Client: The site on this Apple domain-containing protein from Dreissena polymorpha mixes greasy side chains with histidines, a lysine and loop backbone. How can an antibody Fv cover the nonpolar parts while satisfying the polar ones?

The target: MVSMFIRSGVLALLCMAHAATQEQFVFKHVIALSGFRCDASAKSVGVVRSKLMCAGACKRDVGCKAFFHDVTSGECFTYGTVPTSIAGCSVRHGAFFKKPG

The starting Fv: VH: QVQLVQSGGGVVQPRRSLRLSCAASGFTLNPYWLHWVRQAPGKGLEWVAVITDYEDYKYYADSVKGRFTVSRDNSKNTLYLQMNSLRAEDTSVYYCARLLLGSDGSGGPYRYIDTWGQGTLVTVSS VL: QPVLTQPPSASGSPGQRVTISCSGSSSNIGFESVNWYQQLPGTAPKLLIYSNNRRPSGVPDRFSGSKSGTSASLAISGLQSEDEAVYYCAAADVGNNFIVVFGGGTKLTVL

This is the structural model for those sequences.
């Protein structure tokens, strides 16, 4: 919420950080692609600590439409296109998410 | 021997609640995707719900969304379906099922239900 | 409209070959493999075919499956009276975000 005090610079930064955190997860779970890490169009981001950080990597990549986060290894993969087949995908413990629309 | 043994069915009035249980033997639940599938009398199979491996993502058919909750208790090796606000159209035999995801060198990745529970009848109203 | 379309019934005489079709779309059968389940009267379904054409242990080789494009087929050769059952095809559907979608089922009668 908006801060209005002499220390408003600190409160405004805390509010802005809190607001940014609250907007972090607009992706939709794609259950039919969950459990699969597909190689086509995948870009490895490396290991990240959470699906939220993997989502952030996708948000920062202009062409990214989807991501997969492996829950056991922590590996994050971003996708410029949503896979239309599971052919050539690897079975993984993880979930697939895409941008709305 | 891999088995899913179900319990908790019965006759219940509309708008009431019922919890179905599905106990696993011969395997642990964690690494598997677990489903509920139902079949109304004289009708086909209808997928109801899934709970995924480890992270417990849950997904539901539109017909039960907001009323049913899938869960599991790993200490009891048991899958549950909590059914609230029951309606006559929920009358069905309910099956729990284990989904395998697999890959071998000659085929692509695949998924299928390899094990079904024996089924539990739920009758709403009368 | 069911997402996967099967004929509601099929029939054959002992010893004959019967096929059961399953029609889908690029978001299901065209997206991944097709599975088949057999449901004998009064029993739970049982896995019959997985990954389009693979048989689990205990399923006779007279049962076979195939997939072409957005369609799949189950074939039963050497038809026997115990094959009388309802047969369901199944796949995921990425378009509707379903992990398992069943066809409407085909009731097979052995004459």
């Amino acid at each position: 919420m908006v801060s209005m005090f002499i220390r408003s610079g600190v409160l405004a930064l805390l509010c802005m950080a809190h607001a940014a955190t609250q907007e972090q997860f607009v992706f939709k779970h794609v259950i039919a692609l969950s459990g699969f890490r597909c190689d086509a169009s995948a870009k490895s981001v490396g290991v990240v600590r959470s699906k939220l950080m993997c989502a952030g990597a996708c948000k920062r990549d202009v062409g990214c439409k989807a991501f997969f986060h492996d829950v056991t290894s922590g590996e994050c993969f971003t996708y410029g296109t949503v896979p239309t087949s599971i052919a050539g995908c690897s079975v993984r413990h993880g979930a697939f998410f895409k941008k709305p629309g | 021997q891999v088995q899913l043994v179900q319990s908790g069915g019965g006759v219940v009035q509309p708008r009431r609640s019922l919890r179905l249980s599905c106990a696993a033997s011969g395997f642990t639940l964690n690494p598997y995707w677990l489903h509920w599938v139902r079949q109304a009398p004289g009708k086909g199979l209808e997928w109801v719900a899934v709970i995924t491996d480890y992270e417990d993502y849950k997904y539901y058919a539109d017909s039960v969304k907001g009323r049913f909750t899938v869960s599991r208790d790993n200490s009891k090796n048991t899958l549950y379906l909590q059914m609230n606000s029951l309606r006559a159209e929920d009358t069905s035999v309910y099956y729990c099922a284990r989904l395998l995801l697999g890959s071998d060198g000659s085929g692509g990745p695949y998924r299928y239900i390899d094990t079904w529970g024996q089924g539990t009848l739920v009758t709403v109203s009368s | 409209q069911p997402v996967l379309t099967q004929p509601p019934s099929a029939s054959g005489s002992p010893g004959q070959r019967v096929t059961i079709s399953c029609s889908g779309s690029s978001s299901n059968i065209g997206f991944e493999s097709v599975n088949w389940y057999q449901q004998l009267p009064g029993t739970a379904p049982k896995l019959l075919i997985y990954s389009n054409n693979r048989r689990p242990s205990g399923v006779p080789d007279r049962f076979s499956g195939s997939k072409s494009g957005t369609s799949a087929s189950l074939a039963i050769s050497g038809l026997q009276s115990e094959d009388e059952a309802v047969y369901y095809c199944a796949a995921a559907d990425v378009g509707n975000n379903f992990i398992v979608v069943f066809g409407g089922g085909t009731k097979l009668t052995v004459l």

Consultant: Every structure and binding effect here is computed, and none is measured. Numbering runs sequentially along each chain.

Client: The first step is heavy-chain Thr52Glu. The threonine only grazes target Ile31.

Consultant: The modelled interaction gets stronger, making this the current lead. Glutamate hydrogen-bonds to target His29, probably because it reaches farther than threonine.

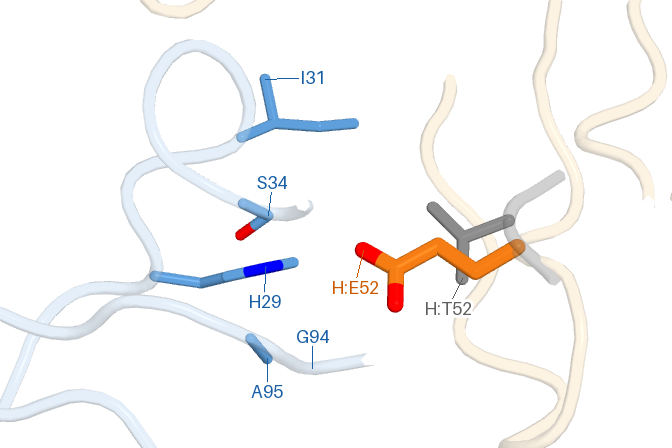
Heavy-chain Thr52Glu near target His29 and Ile31, with the old side chain gray, the new orange and the target blue. The close-ups each come from a single predicted structure, whose polar contacts are dashed; the description keeps to bonds found in a majority of the models.

Client: What about heavy-chain Asp53Glu with light-chain Ala92Val? The aspartate hydrogen-bonds to target His93, and the alanine brushes target Ala32.

Consultant: Computed binding drops sharply, so both are discarded. No reliable bound structure emerges, and this pairing cannot separate their effects.

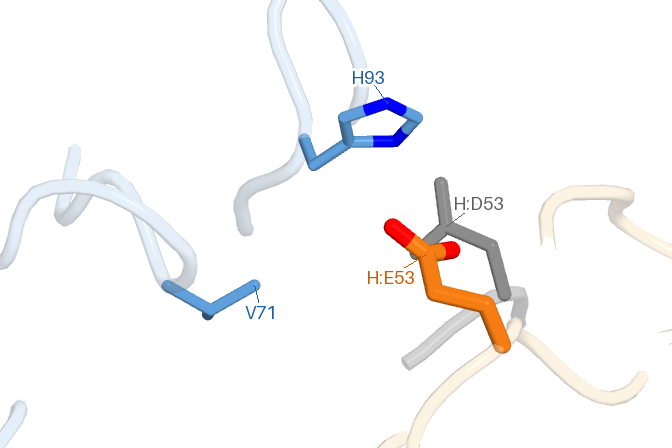
Heavy-chain Asp53Glu laid onto the earlier pose, near target Val71 and His93.

Client: And heavy-chain Tyr57Phe with light-chain Phe98Gly? The tyrosine hydrogen-bonds to target Lys51 and lies against Ala95 and Phe97. The phenylalanine skims target Ile31 and Ala32.

Consultant: The modelled interaction weakens, and the lead stands. The new ring still touches target Lys51 and Phe97 but cannot make the hydrogen bond. The missing hydroxyl may matter, though glycine could also loosen the light-chain loop.

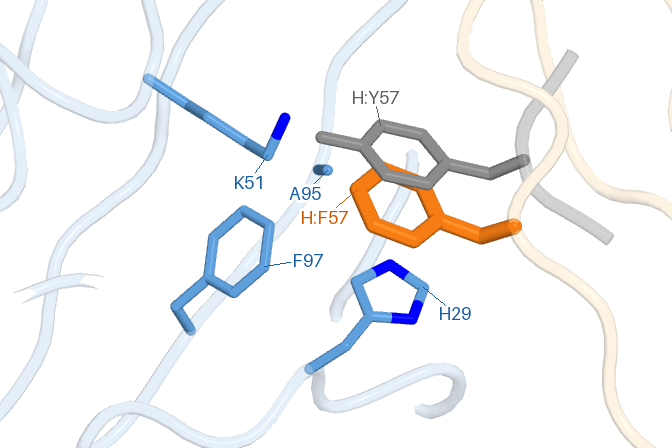
Heavy-chain Tyr57Phe near target His29, Lys51, Ala95 and Phe97.

Client: Heavy-chain Arg111 hydrogen-bonds to target Ala32's backbone and leans on Phe36. What does Arg111Ser do?

Consultant: The variant is far less likely to bind, by the model, and is dropped. Its placement is uncertain, but serine is presumably too short for either job.

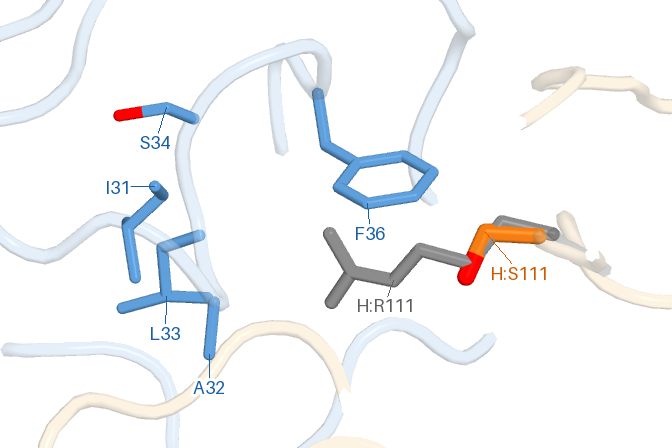
Heavy-chain Arg111Ser near target Ala32 and Phe36.

Client: Take heavy-chain Tyr59Arg. The tyrosine hydrogen-bonds to target His29 and covers Ile31.

Consultant: It is computed to be unfavorable, so tyrosine stays. Arginine keeps those contacts and adds a hydrogen bond to target His29's backbone, so contacts don't explain the loss. A rigid ring may suit this spot better.

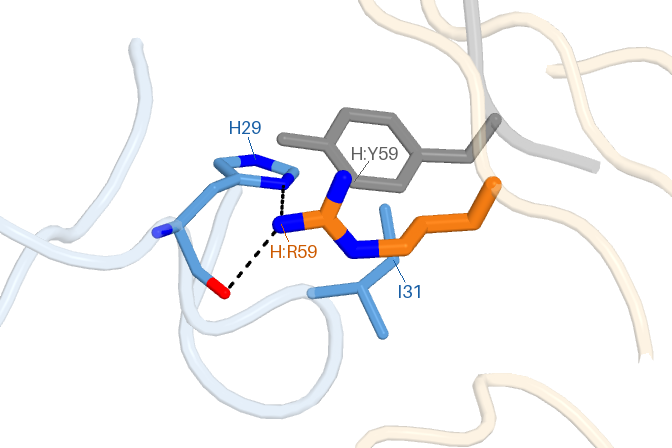
Heavy-chain Tyr59Arg near target His29 and Ile31.

Client: What about light-chain Ala92Val alone, where alanine just brushes target Ala32?

Consultant: Computed binding falls steeply, again without a dependable pose, so alanine stays. Branched valine may distort the loop. This swap suffices to explain the earlier paired loss, leaving heavy-chain Asp53Glu unjudged.

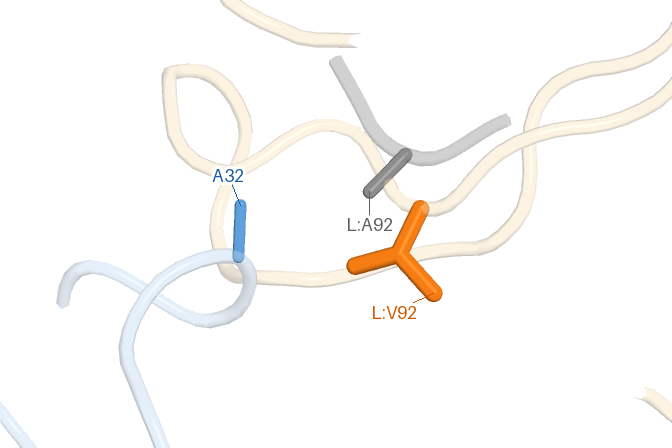
Light-chain Ala92Val laid onto the earlier pose, near target Ala32.

Client: Next door is light-chain Asp93Leu. The aspartate hardly reaches target Ala32.

Consultant: Predicted binding is about the same, and the lead is unchanged. Leucine is equally peripheral, which probably explains the indifference.

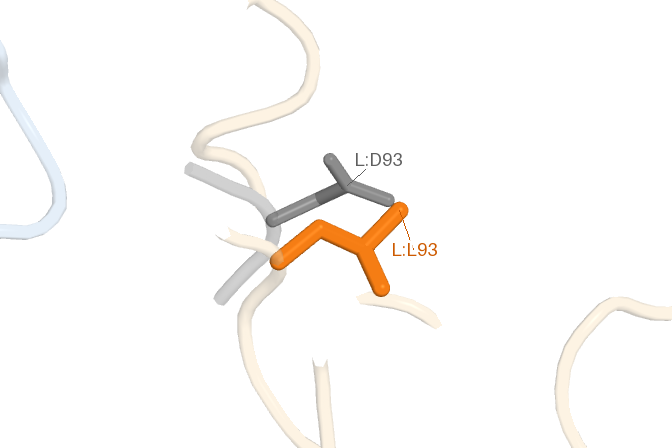
Light-chain Asp93Leu, with no target residue close enough to draw.

Client: Consider heavy-chain Asp53Val with light-chain Phe31Tyr. The aspartate bonds to target His93. The phenylalanine rests against target Ala32, Leu33 and Thr84 through Ile86, sharing a backbone hydrogen bond with Ile86.

Consultant: Computed binding goes down, and neither is kept. Valine loses the histidine bond, while tyrosine retains only target Ser85. Either change could be responsible.

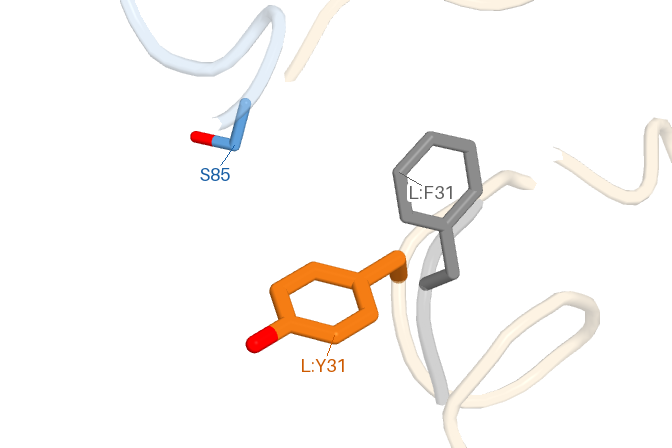
Light-chain Phe31Tyr near target Ser85, with the old binder laid onto the new pose.

Client: Heavy-chain Pro109 nestles against target Phe36, Ile86 and Cys89. How does Pro109Ile fare?

Consultant: The modelled interaction gets much weaker, so proline remains. No trustworthy pose results. Isoleucine is also nonpolar, which suggests proline's compact shape or backbone constraint matters.

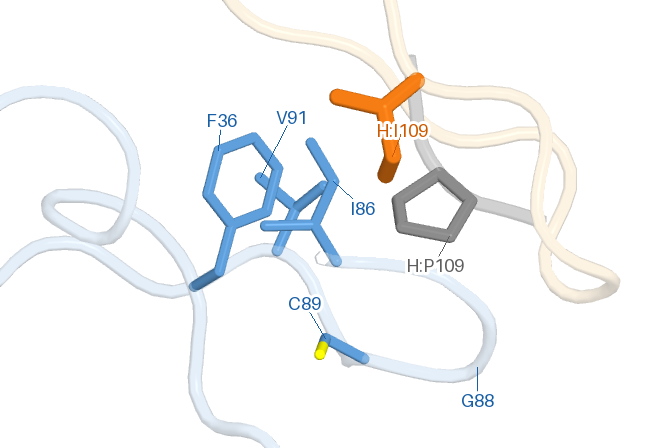
Heavy-chain Pro109Ile near target Phe36, Ile86 and Cys89.

Client: Now light-chain Phe31Val/Asn97Asp. The phenylalanine has that broad footprint, and the asparagine hydrogen-bonds to the backbone of target His29 and Ile31.

Consultant: Computed binding goes up, and this becomes the lead. Valine touches only target Ser85, aspartate bonds to the backbone of target Ile31 and Ala32, and heavy-chain Glu55 gains a salt bridge with target Lys51. The Fv may settle differently, but neither swap can be credited alone.

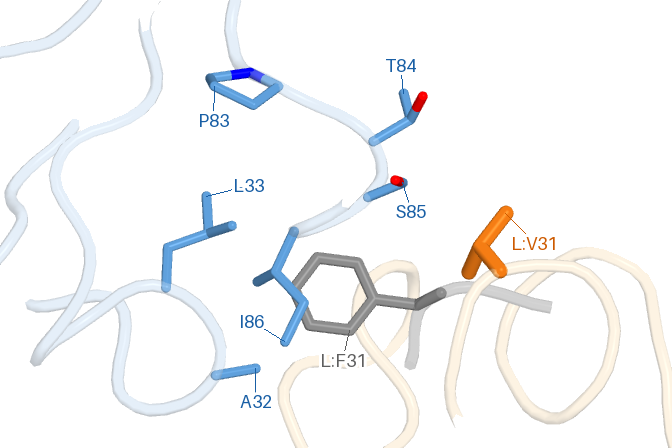
Light-chain Phe31Val near target Ala32, Leu33, Ser85 and Ile86.

Client: And heavy-chain Trp33His? The tryptophan presses against target Ile31 and Ser34.

Consultant: It is computed to be favorable and joins the lead. Histidine scarcely meets those residues, but heavy-chain Glu52 now lies against target His29 and Ile31, and heavy-chain Tyr54 hydrogen-bonds to target His69. The smaller ring may let its neighbors approach.

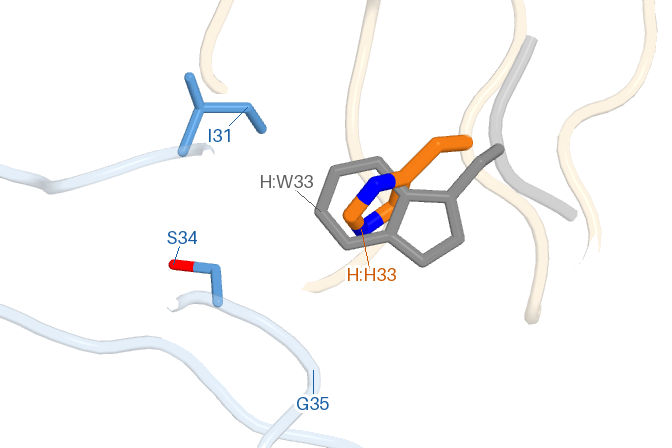
Heavy-chain Trp33His near target Ile31, Ser34 and Gly35.

Client: What of heavy-chain Gly105Ser, where glycine makes no lasting target contact?

Consultant: The modelled interaction holds roughly level, and glycine stays. Serine also keeps clear of the target, so it presumably has little to offer.

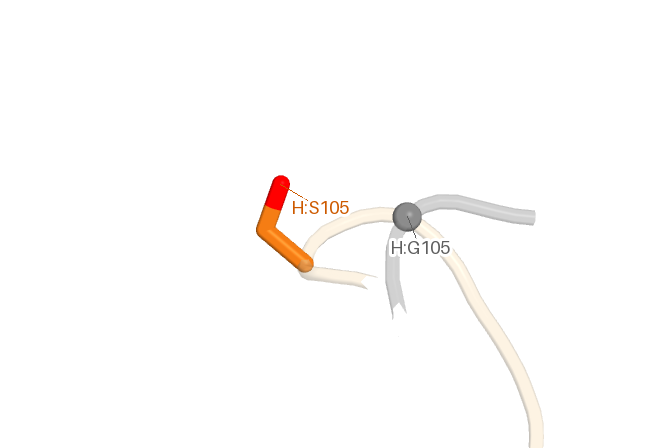
Heavy-chain Gly105Ser, with no target residue close enough to draw.

Client: Then light-chain Asp97Asn/Ile99Arg, which restores the asparagine. The aspartate bonds to the backbone of target Ile31 and Ala32, and the isoleucine touches target Ile31.

Consultant: This variant is more likely to bind, by the model, and takes the lead. Neither new residue holds a steady target contact. Instead, light-chain Phe98 settles against target Ile31 and Ala32, and heavy-chain Ser103 hydrogen-bonds to target Val91's backbone. The pair may act indirectly by rearranging the loops.

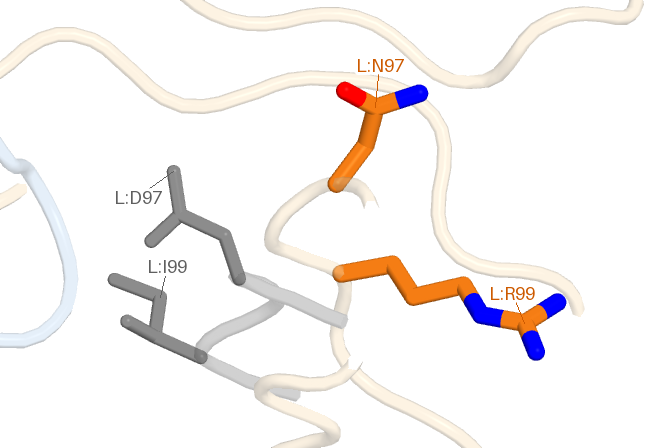
Light-chain Asp97Asn/Ile99Arg, with the old binder laid onto the new pose and no target residue close enough to draw.

Client: Heavy-chain Tyr54 now touches target Lys51, Val71, Gly94, Ala95 and Phe97 and bonds to His69. What happens with Tyr54Gly?

Consultant: Computed binding plunges, so tyrosine is retained. Glycine keeps none of those contacts, probably leaving a largely nonpolar patch uncovered.

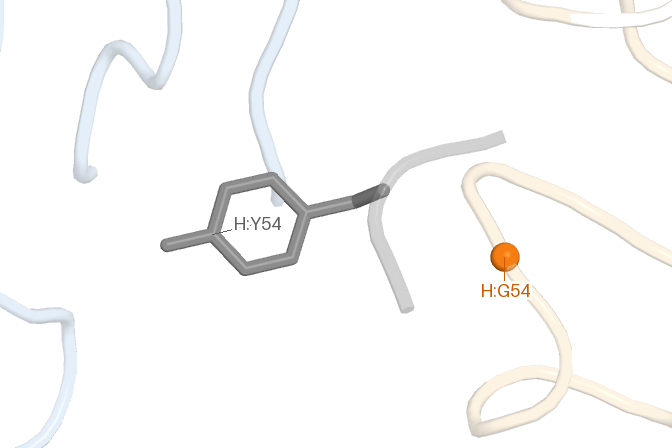
Heavy-chain Tyr54Gly, with the old binder laid onto the new pose and no target residue close enough to draw.

Client: And the reversal, light-chain Val31Phe? The valine now only skims target Ser85.

Consultant: The modelled interaction gets weaker, and valine stays. Phenylalanine regains its broad footprint, but heavy-chain contacts with target His69, Ser90 and Val91 slip. Bulk here may shift the Fv at the heavy chain's expense, which would also fit the earlier tyrosine result.

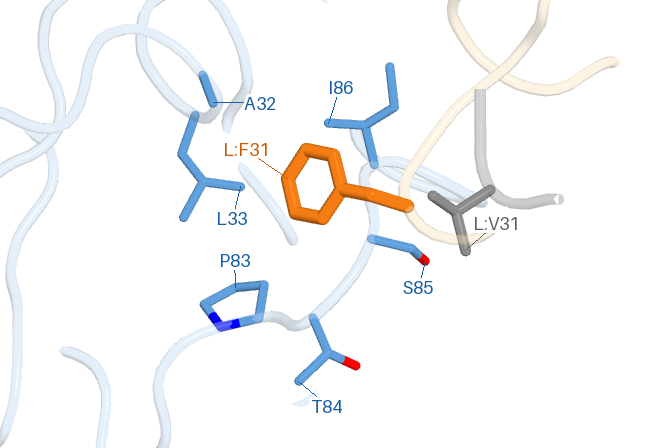
Light-chain Val31Phe near target Ala32, Leu33, Ser85 and Ile86.

Client: Light-chain Glu32 rests against target Ile86. What about Glu32His?

Consultant: It is computed to be strongly unfavorable and is discarded. Histidine touches target Ser85 instead, and heavy-chain Ser103 loses its bond to target Val91. Replacing a flexible acid with a ring may disturb the neighboring heavy-chain loop.

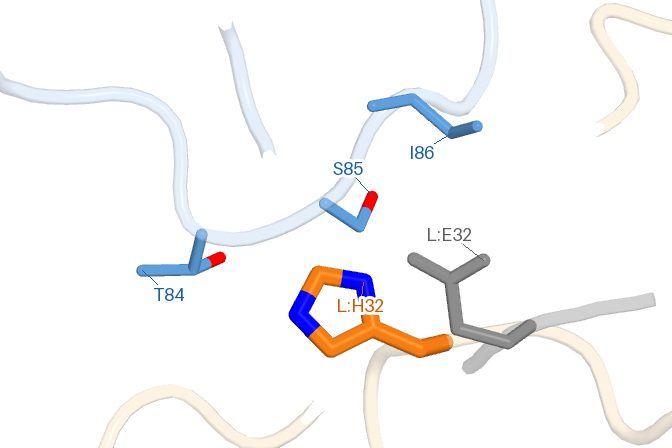
Light-chain Glu32His near target Thr84, Ser85 and Ile86.

Client: And heavy-chain Ser103Asp? The serine touches target Ser90 and Val91, bonding to the latter's backbone.

Consultant: Computed binding is essentially unchanged, so serine stays. Aspartate preserves those contacts, suggesting either small polar residue serves.

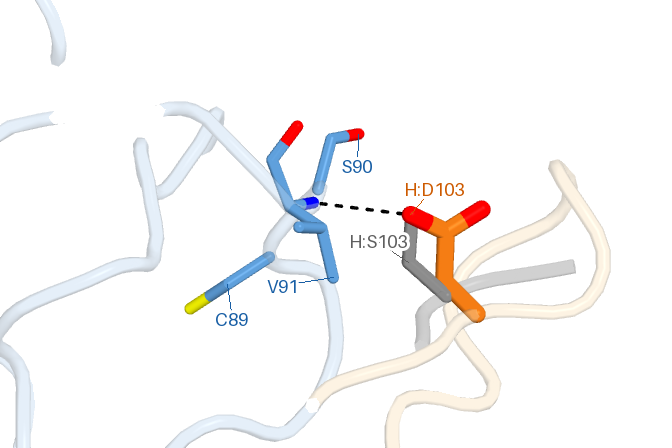
Heavy-chain Ser103Asp near target Cys89, Ser90 and Val91.

Client: Which design comes out best overall?

Consultant: The one carrying heavy-chain Trp33His/Thr52Glu and light-chain Phe31Val/Ile99Arg. Its predicted binding is far stronger than the starting design's, with a confidently modelled interface.

Its sequence: VH: QVQLVQSGGGVVQPRRSLRLSCAASGFTLNPYHLHWVRQAPGKGLEWVAVIEDYEDYKYYADSVKGRFTVSRDNSKNTLYLQMNSLRAEDTSVYYCARLLLGSDGSGGPYRYIDTWGQGTLVTVSS VL: QPVLTQPPSASGSPGQRVTISCSGSSSNIGVESVNWYQQLPGTAPKLLIYSNNRRPSGVPDRFSGSKSGTSASLAISGLQSEDEAVYYCAAADVGNNFRVVFGGGTKLTVL

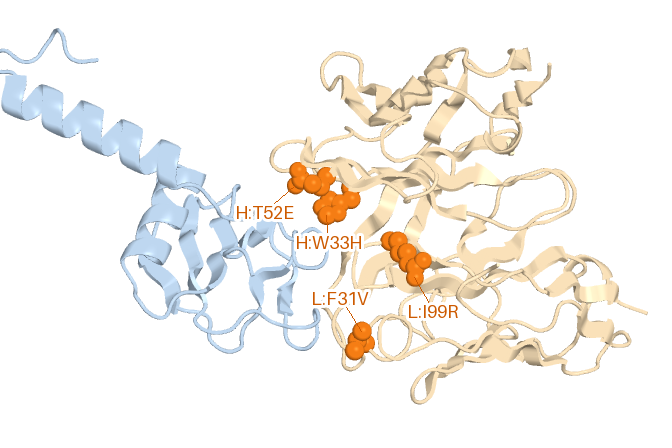
The final complex, with the target pale blue, the binder pale orange and side chains that differ from the start as orange spheres.

Client: So what does this target want from a binder?

Consultant: The predictions favor an interface carried mostly by the heavy chain. Its Tyr54 covers the patch around target His69, Val71 and Phe97, and its Glu52 and Tyr59 meet target His29 and Ile31. Heavy-chain Pro109 fits against target Phe36, while the long Arg111 reaches target Ala32's backbone. Heavy-chain Asp53 bonds to target His93, and heavy-chain Glu55 and Tyr57 engage target Lys51, though none of these is tested alone.

The predictions also favor modest size at the margins: histidine at heavy-chain 33, valine at light-chain 31 and alanine at light-chain 92, with glutamate kept at light-chain 32. Avoid truncating the heavy chain's Tyr54 or Arg111, replacing its Pro109 with isoleucine, or adding bulk merely to touch more of the target.